Researcher: The target is a bacterial pyridoxamine 5'-phosphate oxidase N-terminal domain-containing protein: MTAKLKKEIFAYFKQTQPVYLATNDGNEPRVRPVTLIWFEEKFWIATGSSDAKVKQLFSNDNIEFCLPIKDDKNMGYIRGAGIAEIMEDLVTRTKIADNIEFIKHFWQDPSDPDFVLLHIDLQEIEYLPIGQMLATRMKI

The starting binder is a nanobody: QVQLQESGGGLVQAGGSLRLSCVASGRLPDNAKSVWFRQAPGKERKFVAAIILGRTKYAESVKGRFTISRDNAKNTVHLQMNSLKPEDTAVYYCHSGIPPPLEEYWGKGTQVTVSS

Structure prediction before any mutation:
């Protein structure tokens, strides 16, 4: 991926924003919106331990997220495919909880076992620029 | 759109009791997490109690005196406050959402004043 293209793509990521996250439930695809966190040049997701996606990720940690992008007239997207890793270390969990405002609305203690923090090890991006018909797929 | 409305605040003598209610205007999913926070004048908002799927947590300062509960049939979360102290004086806010937050909702607050 060229430096220019990387800068263009990564300019779409905010500290927090909704994306659609796909997971696997045996042979069945599942998808739901989640909040994607972009922080310290890494992607994270915070979720509850009782959420169905957590059990699905224990069985199959392959994921893809889709970030729709648009202007007034046209649409595009960024699809990120990779591996979801559950982060158990307290240092990482505390750093994320201290810097991402919504986390303390749900989990007051970063050691809370109900607080599940995922790191997304991004392996592939597919990018359709706004108003274009041809997507580019790139390995990371 | 879901709105949360707190009620049950008021003026009470130290040692007294109040029961706060938080009613949602739309159905809250069974797995929604509900949290009571409070904010004293000039202070930061502080955690009081939380409930999700029957599991509860409390701030140390209220353990044994406050009880959070959820009535799914009435779409309501309650905070029973016993043995009230002047230090419990604050505006109490209800918060609900599903982690990770697709949507999170806040009430406008209800005043609790505990006089000695």
């Amino acid at each position: 991926m060229t430096a220019k293209l990387k800068k263009e793509i990564f300019a779409y990521f905010k500290q927090t924003q909704p994306v659609y996250l796909a997971t696997n439930d045996g042979n069945e695809p599942r998808v739901r919106p989640v909040t994607l966190i972009w922080f310290e040049e890494k992607f994270w997701i915070a979720t509850g331990s009782s959420d169905a996606k957590v059990k699905q990720l224990f069985s199959n940690d392959n994921i893809e997220f889709c970030l729709p992008i648009k202007d007034d007239k046209n649409m595009g997207y960024i699809r990120g495919a990779g591996i979801a890793e559950i982060m158990e270390d307290l240092v990482t969990r505390t750093k994320i909880a201290d810097n991402i405002e919504f986390i303390k609305h749900f989990w007051q203690d970063p050691s809370d076992p109900d607080f599940v923090l995922l790191h997304i090890d991004l392996q592939e991006i597919e990018y359709l620029p706004i108003g274009q018909m041809l997507a580019t797929r790139m390995k990371i | 759109q879901v709105q949360l409305q707190e009620s049950g605040g008021g003026l009470v003598q130290a040692g007294g009791s109040l029961r706060l209610s938080c009613v949602a205007s739309g159905r809250l999913p069974d797995n929604a997490k509900s949290v009571w926070f409070r904010q004293a004048p000039g202070k930061e908002r502080k955690f009081v109690a939380a409930i999700i799927l029957g599991r509860t947590k409390y701030a140390e300062s209220v353990k044994g005196r406050f009880t959070i509960s959820r009535d799914n049939a009435k779409n309501t979360v309650h905070l029973q406050m016993n043995s009230l102290k002047p230090e419990d004086t604050a505006v109490y806010y209800c918060h609900s959402g599903i982690p990770p937050p697709l949507e999170e909702y806040w009430g406008k607050g209800t005043q609790v004043t505990v006089s000695s």

Where do they meet?

Modeller: Numbering sequentially along each chain, the binder's CDR3 loop lies against target strand residues P33 to T35 and T47, and helix residues F102, H105 and F106. The framework adds packing, and CDR2 forms salt bridges. All structures and outcomes here are computed, with no experimental support.

Researcher: Does P101R make the binder stickier?

Modeller: No, it is predicted to be less sticky. In CDR3, P101 rests against target F102 and F106, and its backbone hydrogen-bonds to target T35. Arginine yields no reliable pose, perhaps because a long, charged side chain suits this aromatic patch poorly. The starting design remains the current lead.

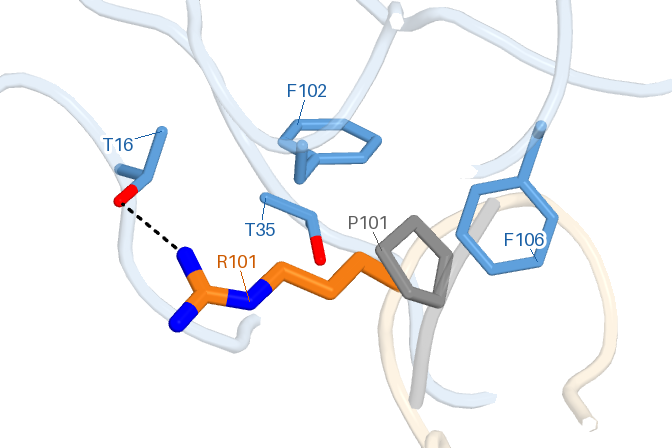
P101R near target T35, F102 and F106, with the old side chain gray, the new orange and target residues blue. These views use one predicted model apiece and draw its polar contacts as dashes; the description keeps to bonds found in a majority of the models.

Researcher: How does R55N affect complex formation?

Modeller: It is predicted to leave it about unchanged. This CDR2 edit removes a salt bridge to target D114, which therefore seems to contribute little. R55 stays.

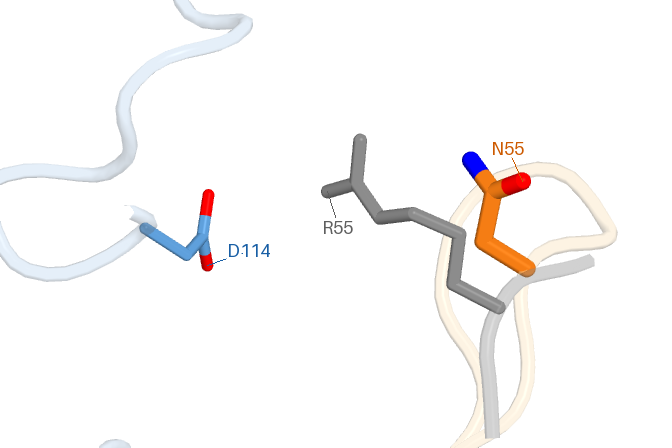
R55N beside target D114.

Researcher: Is P100H predicted to bind more strongly?

Modeller: Yes, and it becomes the current lead. Histidine covers target V34 and T47 as proline does, but its neighbours shift. Binder P99 takes over from P101 the backbone bond to target T35 and the contact with F102, while P101 leaves target F106 for P33. The loop may settle better without this proline.

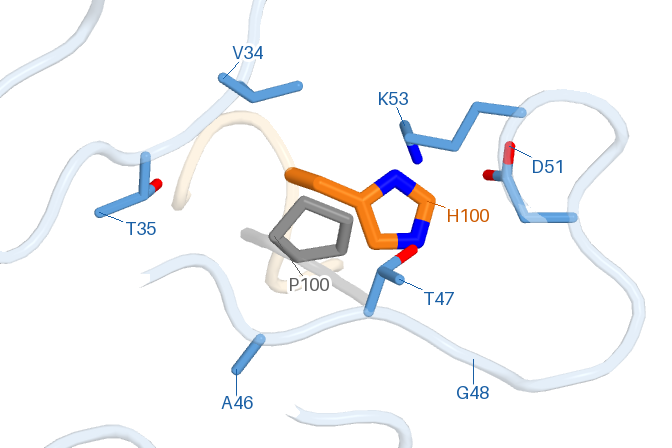
P100H with target V34, T35 and T47.

Researcher: Is P99R a poorer binder than the current lead?

Modeller: Yes, it is predicted to be far poorer, and is dropped. Besides bonding to target T35, P99 nestles against target F102, F106 and W107. Arginine leaves the pose uncertain, suggesting that this aromatic cluster prefers a compact, nonpolar ring.

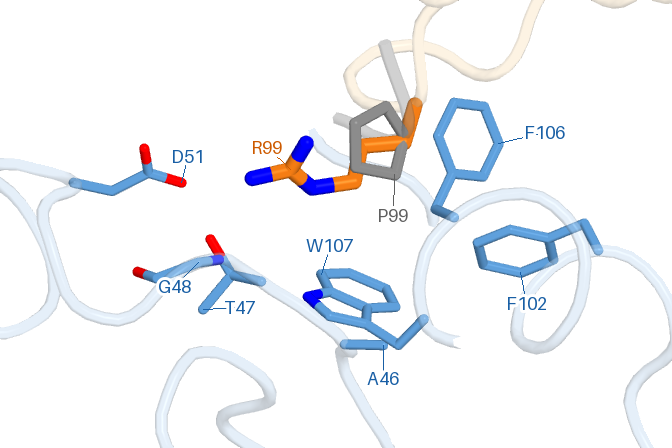
P99R with target F102, F106 and W107.

Researcher: Does I52S still hold onto the target as well?

Modeller: Yes, about as well in the prediction. Neither side chain makes lasting target contact from this CDR2 position, and I52 stays.

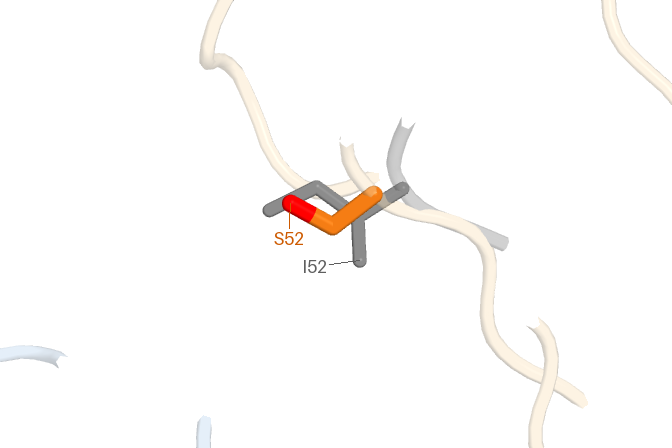
I52S, with no target residue close enough to draw.

Researcher: Do P99H and P101A together make the binder stickier?

Modeller: No, far less sticky as modelled, so neither is kept. They replace the prolines facing the target's aromatic cluster and P33, and no dependable pose emerges. Lost packing or loop stiffness could be responsible, but this trial cannot separate the edits.

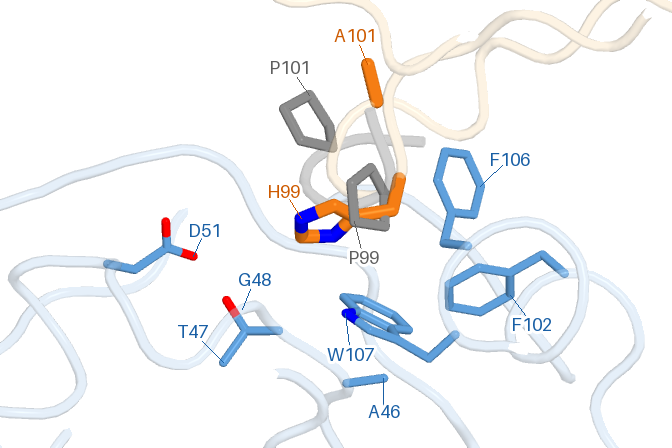
P99H and P101A with target F102, F106 and W107.

Researcher: What do A32S and H100E do to complex formation?

Modeller: They are predicted to favour it, and both join the current lead. E100 keeps the packing against target V34 and T47, adding a hydrogen bond to T47 and a salt bridge to target K53. These plausibly outweigh repulsion from nearby target D51. CDR1 position 32 has no stable contact either way, though its contribution cannot be excluded.

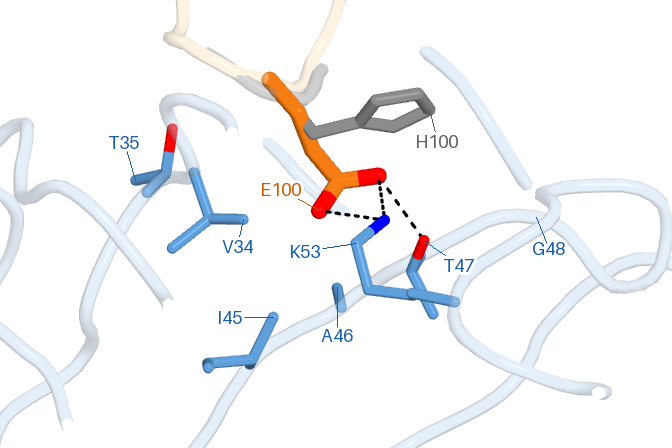
H100E with target V34, T47 and K53.

Researcher: Is L102P predicted to bind more strongly?

Modeller: No, much more weakly, so L102 stays. By now this leucine lies against target T35, F102 and F106, with a backbone hydrogen bond to T35. Proline only grazes target P18 and T35, probably because it lacks both leucine's reach and a backbone NH.

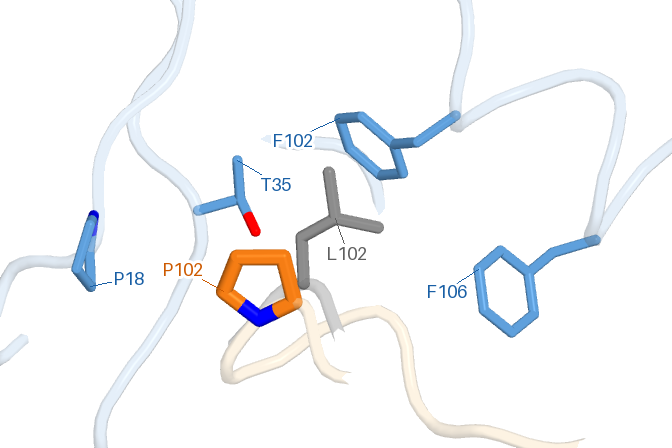
L102P with target P18, T35, F102 and F106.

Researcher: Is V35T a poorer binder?

Modeller: No, it is predicted to be better, and is carried forward. In CDR1, valine brushes target H105 and Q108, while the similarly sized but more polar threonine brushes only H105. These contacts do not explain the gain.

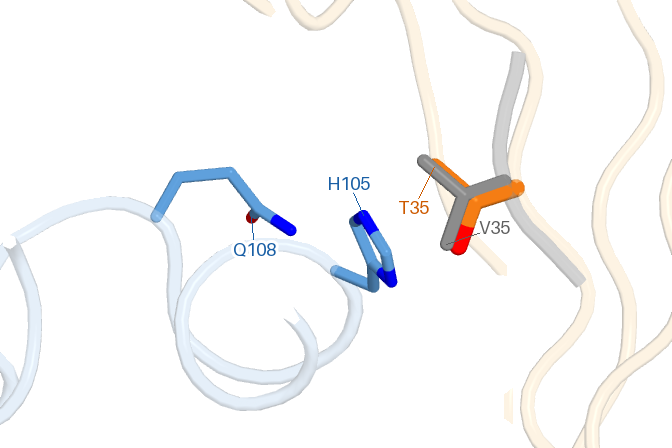
V35T with target H105 and Q108.

Researcher: With G97A and I98D, does the binder hold on as well?

Modeller: No, its predicted hold is much weaker, and both are discarded. The original CDR3 residues skim target F106; alanine presses closer, while aspartate loses touch. Binder H95 also leaves target F106, E100 leaves target V34, and L102 stops packing against target T35. Added bulk, added charge or both may displace the loop.

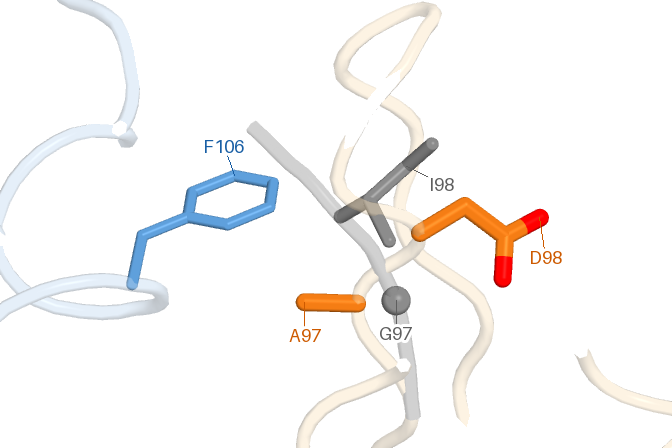
G97A and I98D near target F106, with the old binder laid onto the new pose.

Researcher: Do K33R and R55K make it stickier?

Modeller: No, it is predicted to be about equally sticky, so neither is adopted. In CDR1, R33 preserves lysine's hydrogen bond to the target F106 backbone, adding packing there and a hydrogen bond to target Q108 without evident benefit. Position 55 now lacks a steady partner with either residue.

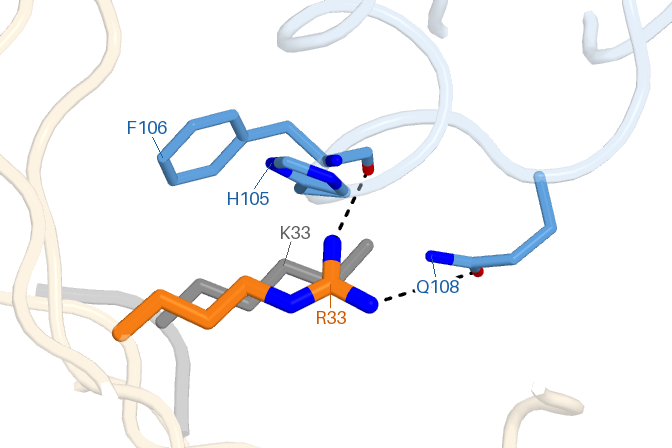
K33R with target H105, F106 and Q108.

Researcher: How do T35D and E100M affect complex formation?

Modeller: They are predicted to disfavour it heavily, and are dropped. Methionine still covers target V34 and T47 but forfeits the T47 hydrogen bond and K53 salt bridge, although binder P99 gains target F102. Binder D35, like threonine, just grazes target H105. The lost polar contacts are a plausible cause, but the new charge at 35 may also matter.

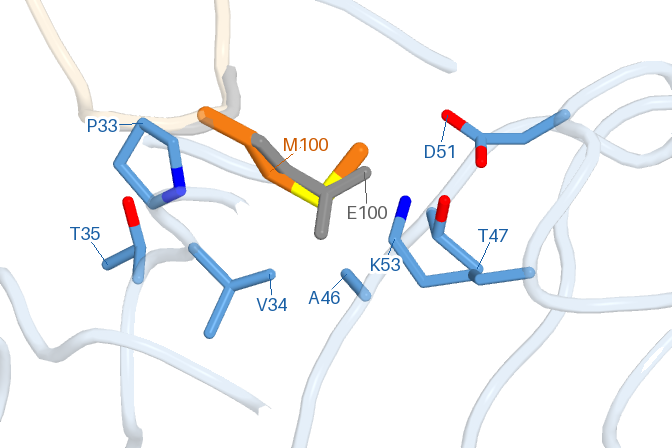
E100M with target V34, T47 and K53.

Researcher: Is E104N predicted to bind more strongly?

Modeller: No, far more weakly, so E104 stays in CDR3. Both residues hydrogen-bond to target H105, leaving the loss unexplained by contacts. Glutamate's charge or length may matter.

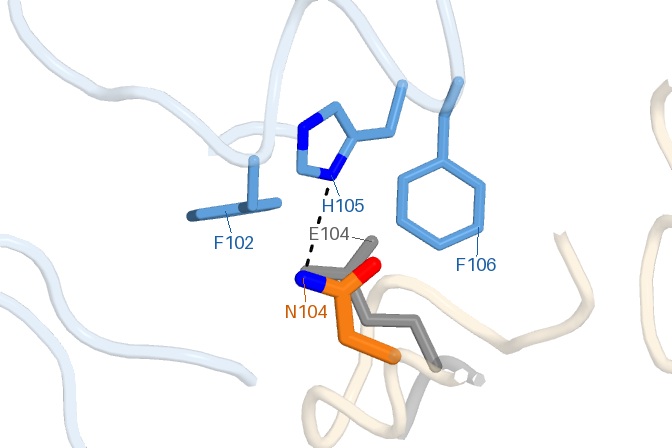
E104N with target F102, H105 and F106.

Researcher: Do L53S and R55S make a poorer binder?

Modeller: No, a better one by prediction, and both enter the current lead. Neither CDR2 position steadily contacts the target before or after, but binder P99 gains packing against target F102. The benefit may be indirect, and cannot be assigned to either serine.

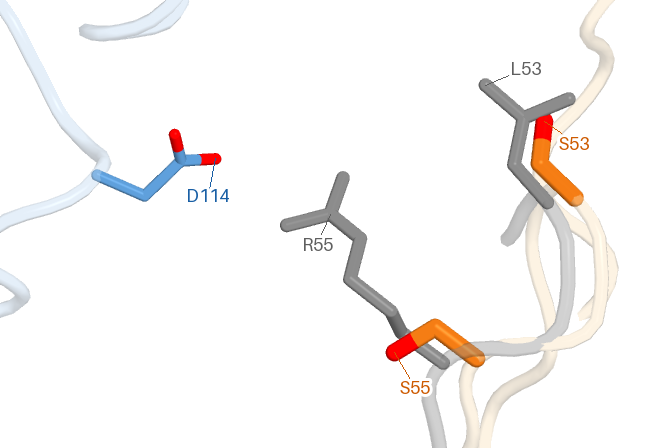
L53S and R55S with target D114.

Researcher: Does G97Y still hold on as well?

Modeller: No, it is expected to hold far less well, and is rejected. Where glycine skims target F106, tyrosine presses on both H105 and F106. Binder K33, I52 and P101 gain contacts, but K33 loses its bond to the target F106 backbone, and framework F37 and F47 leave target H105 and Q108, respectively. The ring seems to wedge the binder out of position.

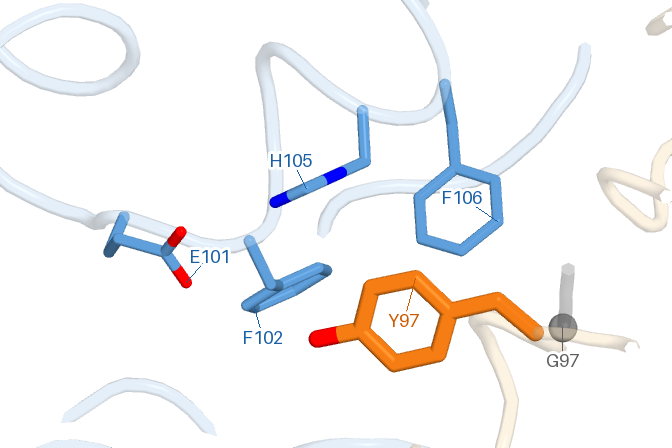
G97Y with target H105 and F106.

Researcher: Does G97L make the binder stickier?

Modeller: No, much less sticky in the prediction, so G97 stays. Leucine also meets target H105 and F106, and the same K33 bond and framework contacts disappear despite gains elsewhere. Size, rather than aromatic character, looks like the problem.

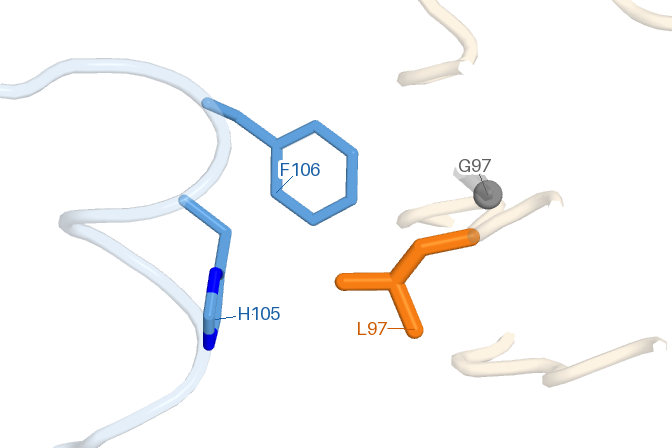
G97L with target H105 and F106.

Researcher: What does P101A alone do to complex formation?

Modeller: It is predicted to disfavour it sharply, and is not kept. The residue moves from target P33 to F102 and F106, and binder P99 and L102 both lose their backbone bonds to target T35. Proline probably shapes the loop for those bonds.

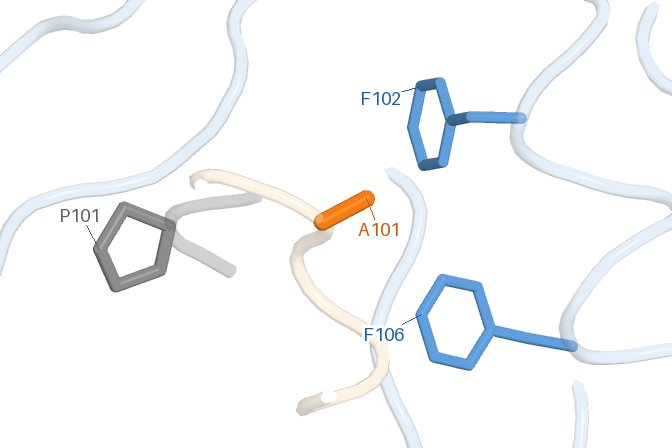
P101A near target F102 and F106, with the old binder laid onto the new pose.

Researcher: Is P101V with L102I predicted to bind more strongly?

Modeller: No, far more weakly, so the current lead stands. Valine scarcely reaches target P33. Isoleucine only brushes target T35, losing leucine's backbone bond and aromatic contacts, and binder P99 loses its bond to T35 too. These beta-branched residues may distort the loop, though their separate effects are unknown.

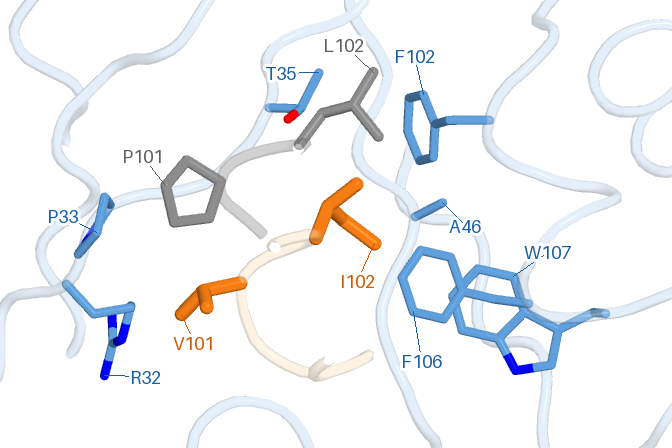
P101V and L102I with target P33, T35, F102 and F106.

Researcher: Which design is best overall?

Modeller: The one carrying A32S, V35T, L53S, R55S and P100E, predicted to bind far better than the start, with a confidently modelled interface: QVQLQESGGGLVQAGGSLRLSCVASGRLPDNSKSTWFRQAPGKERKFVAAIISGSTKYAESVKGRFTISRDNAKNTVHLQMNSLKPEDTAVYYCHSGIPEPLEEYWGKGTQVTVSS

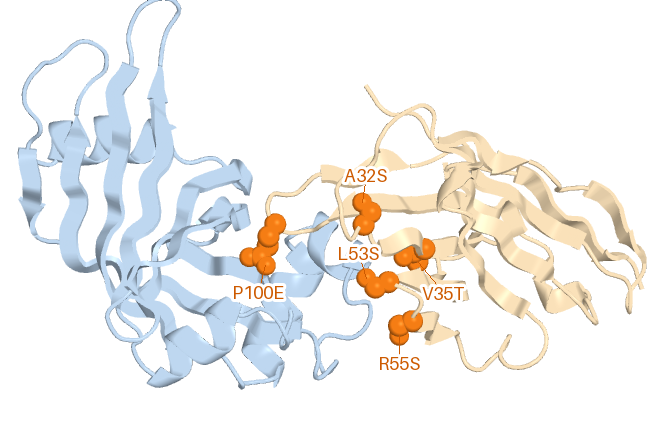
The final complex, with the target pale blue, the binder pale orange and side chains differing from the start as orange spheres.

Researcher: What does this target want from a binder?

Modeller: The predictions favour a precisely shaped CDR3. Nonpolar P99 and L102 cover target F102 and F106 while their backbones bond to target T35, apparently braced by P101. Glutamate suits position 100, reaching target T47 and K53, and position 104, facing target H105.

Around that core, binder F37, H95 and W106 set rings against target H105, F47 meets target Q108, K33 bonds to the target F106 backbone, and K57 pairs with target D112. Threonine at binder position 35 and the serine pair at 53 and 55 are also favoured, for unclear reasons.

The predictions argue against bulk at G97, replacing P99 or P101, proline at 102 and asparagine at 104. Extra packing seems a poor trade when it costs backbone hydrogen bonds or framework contacts.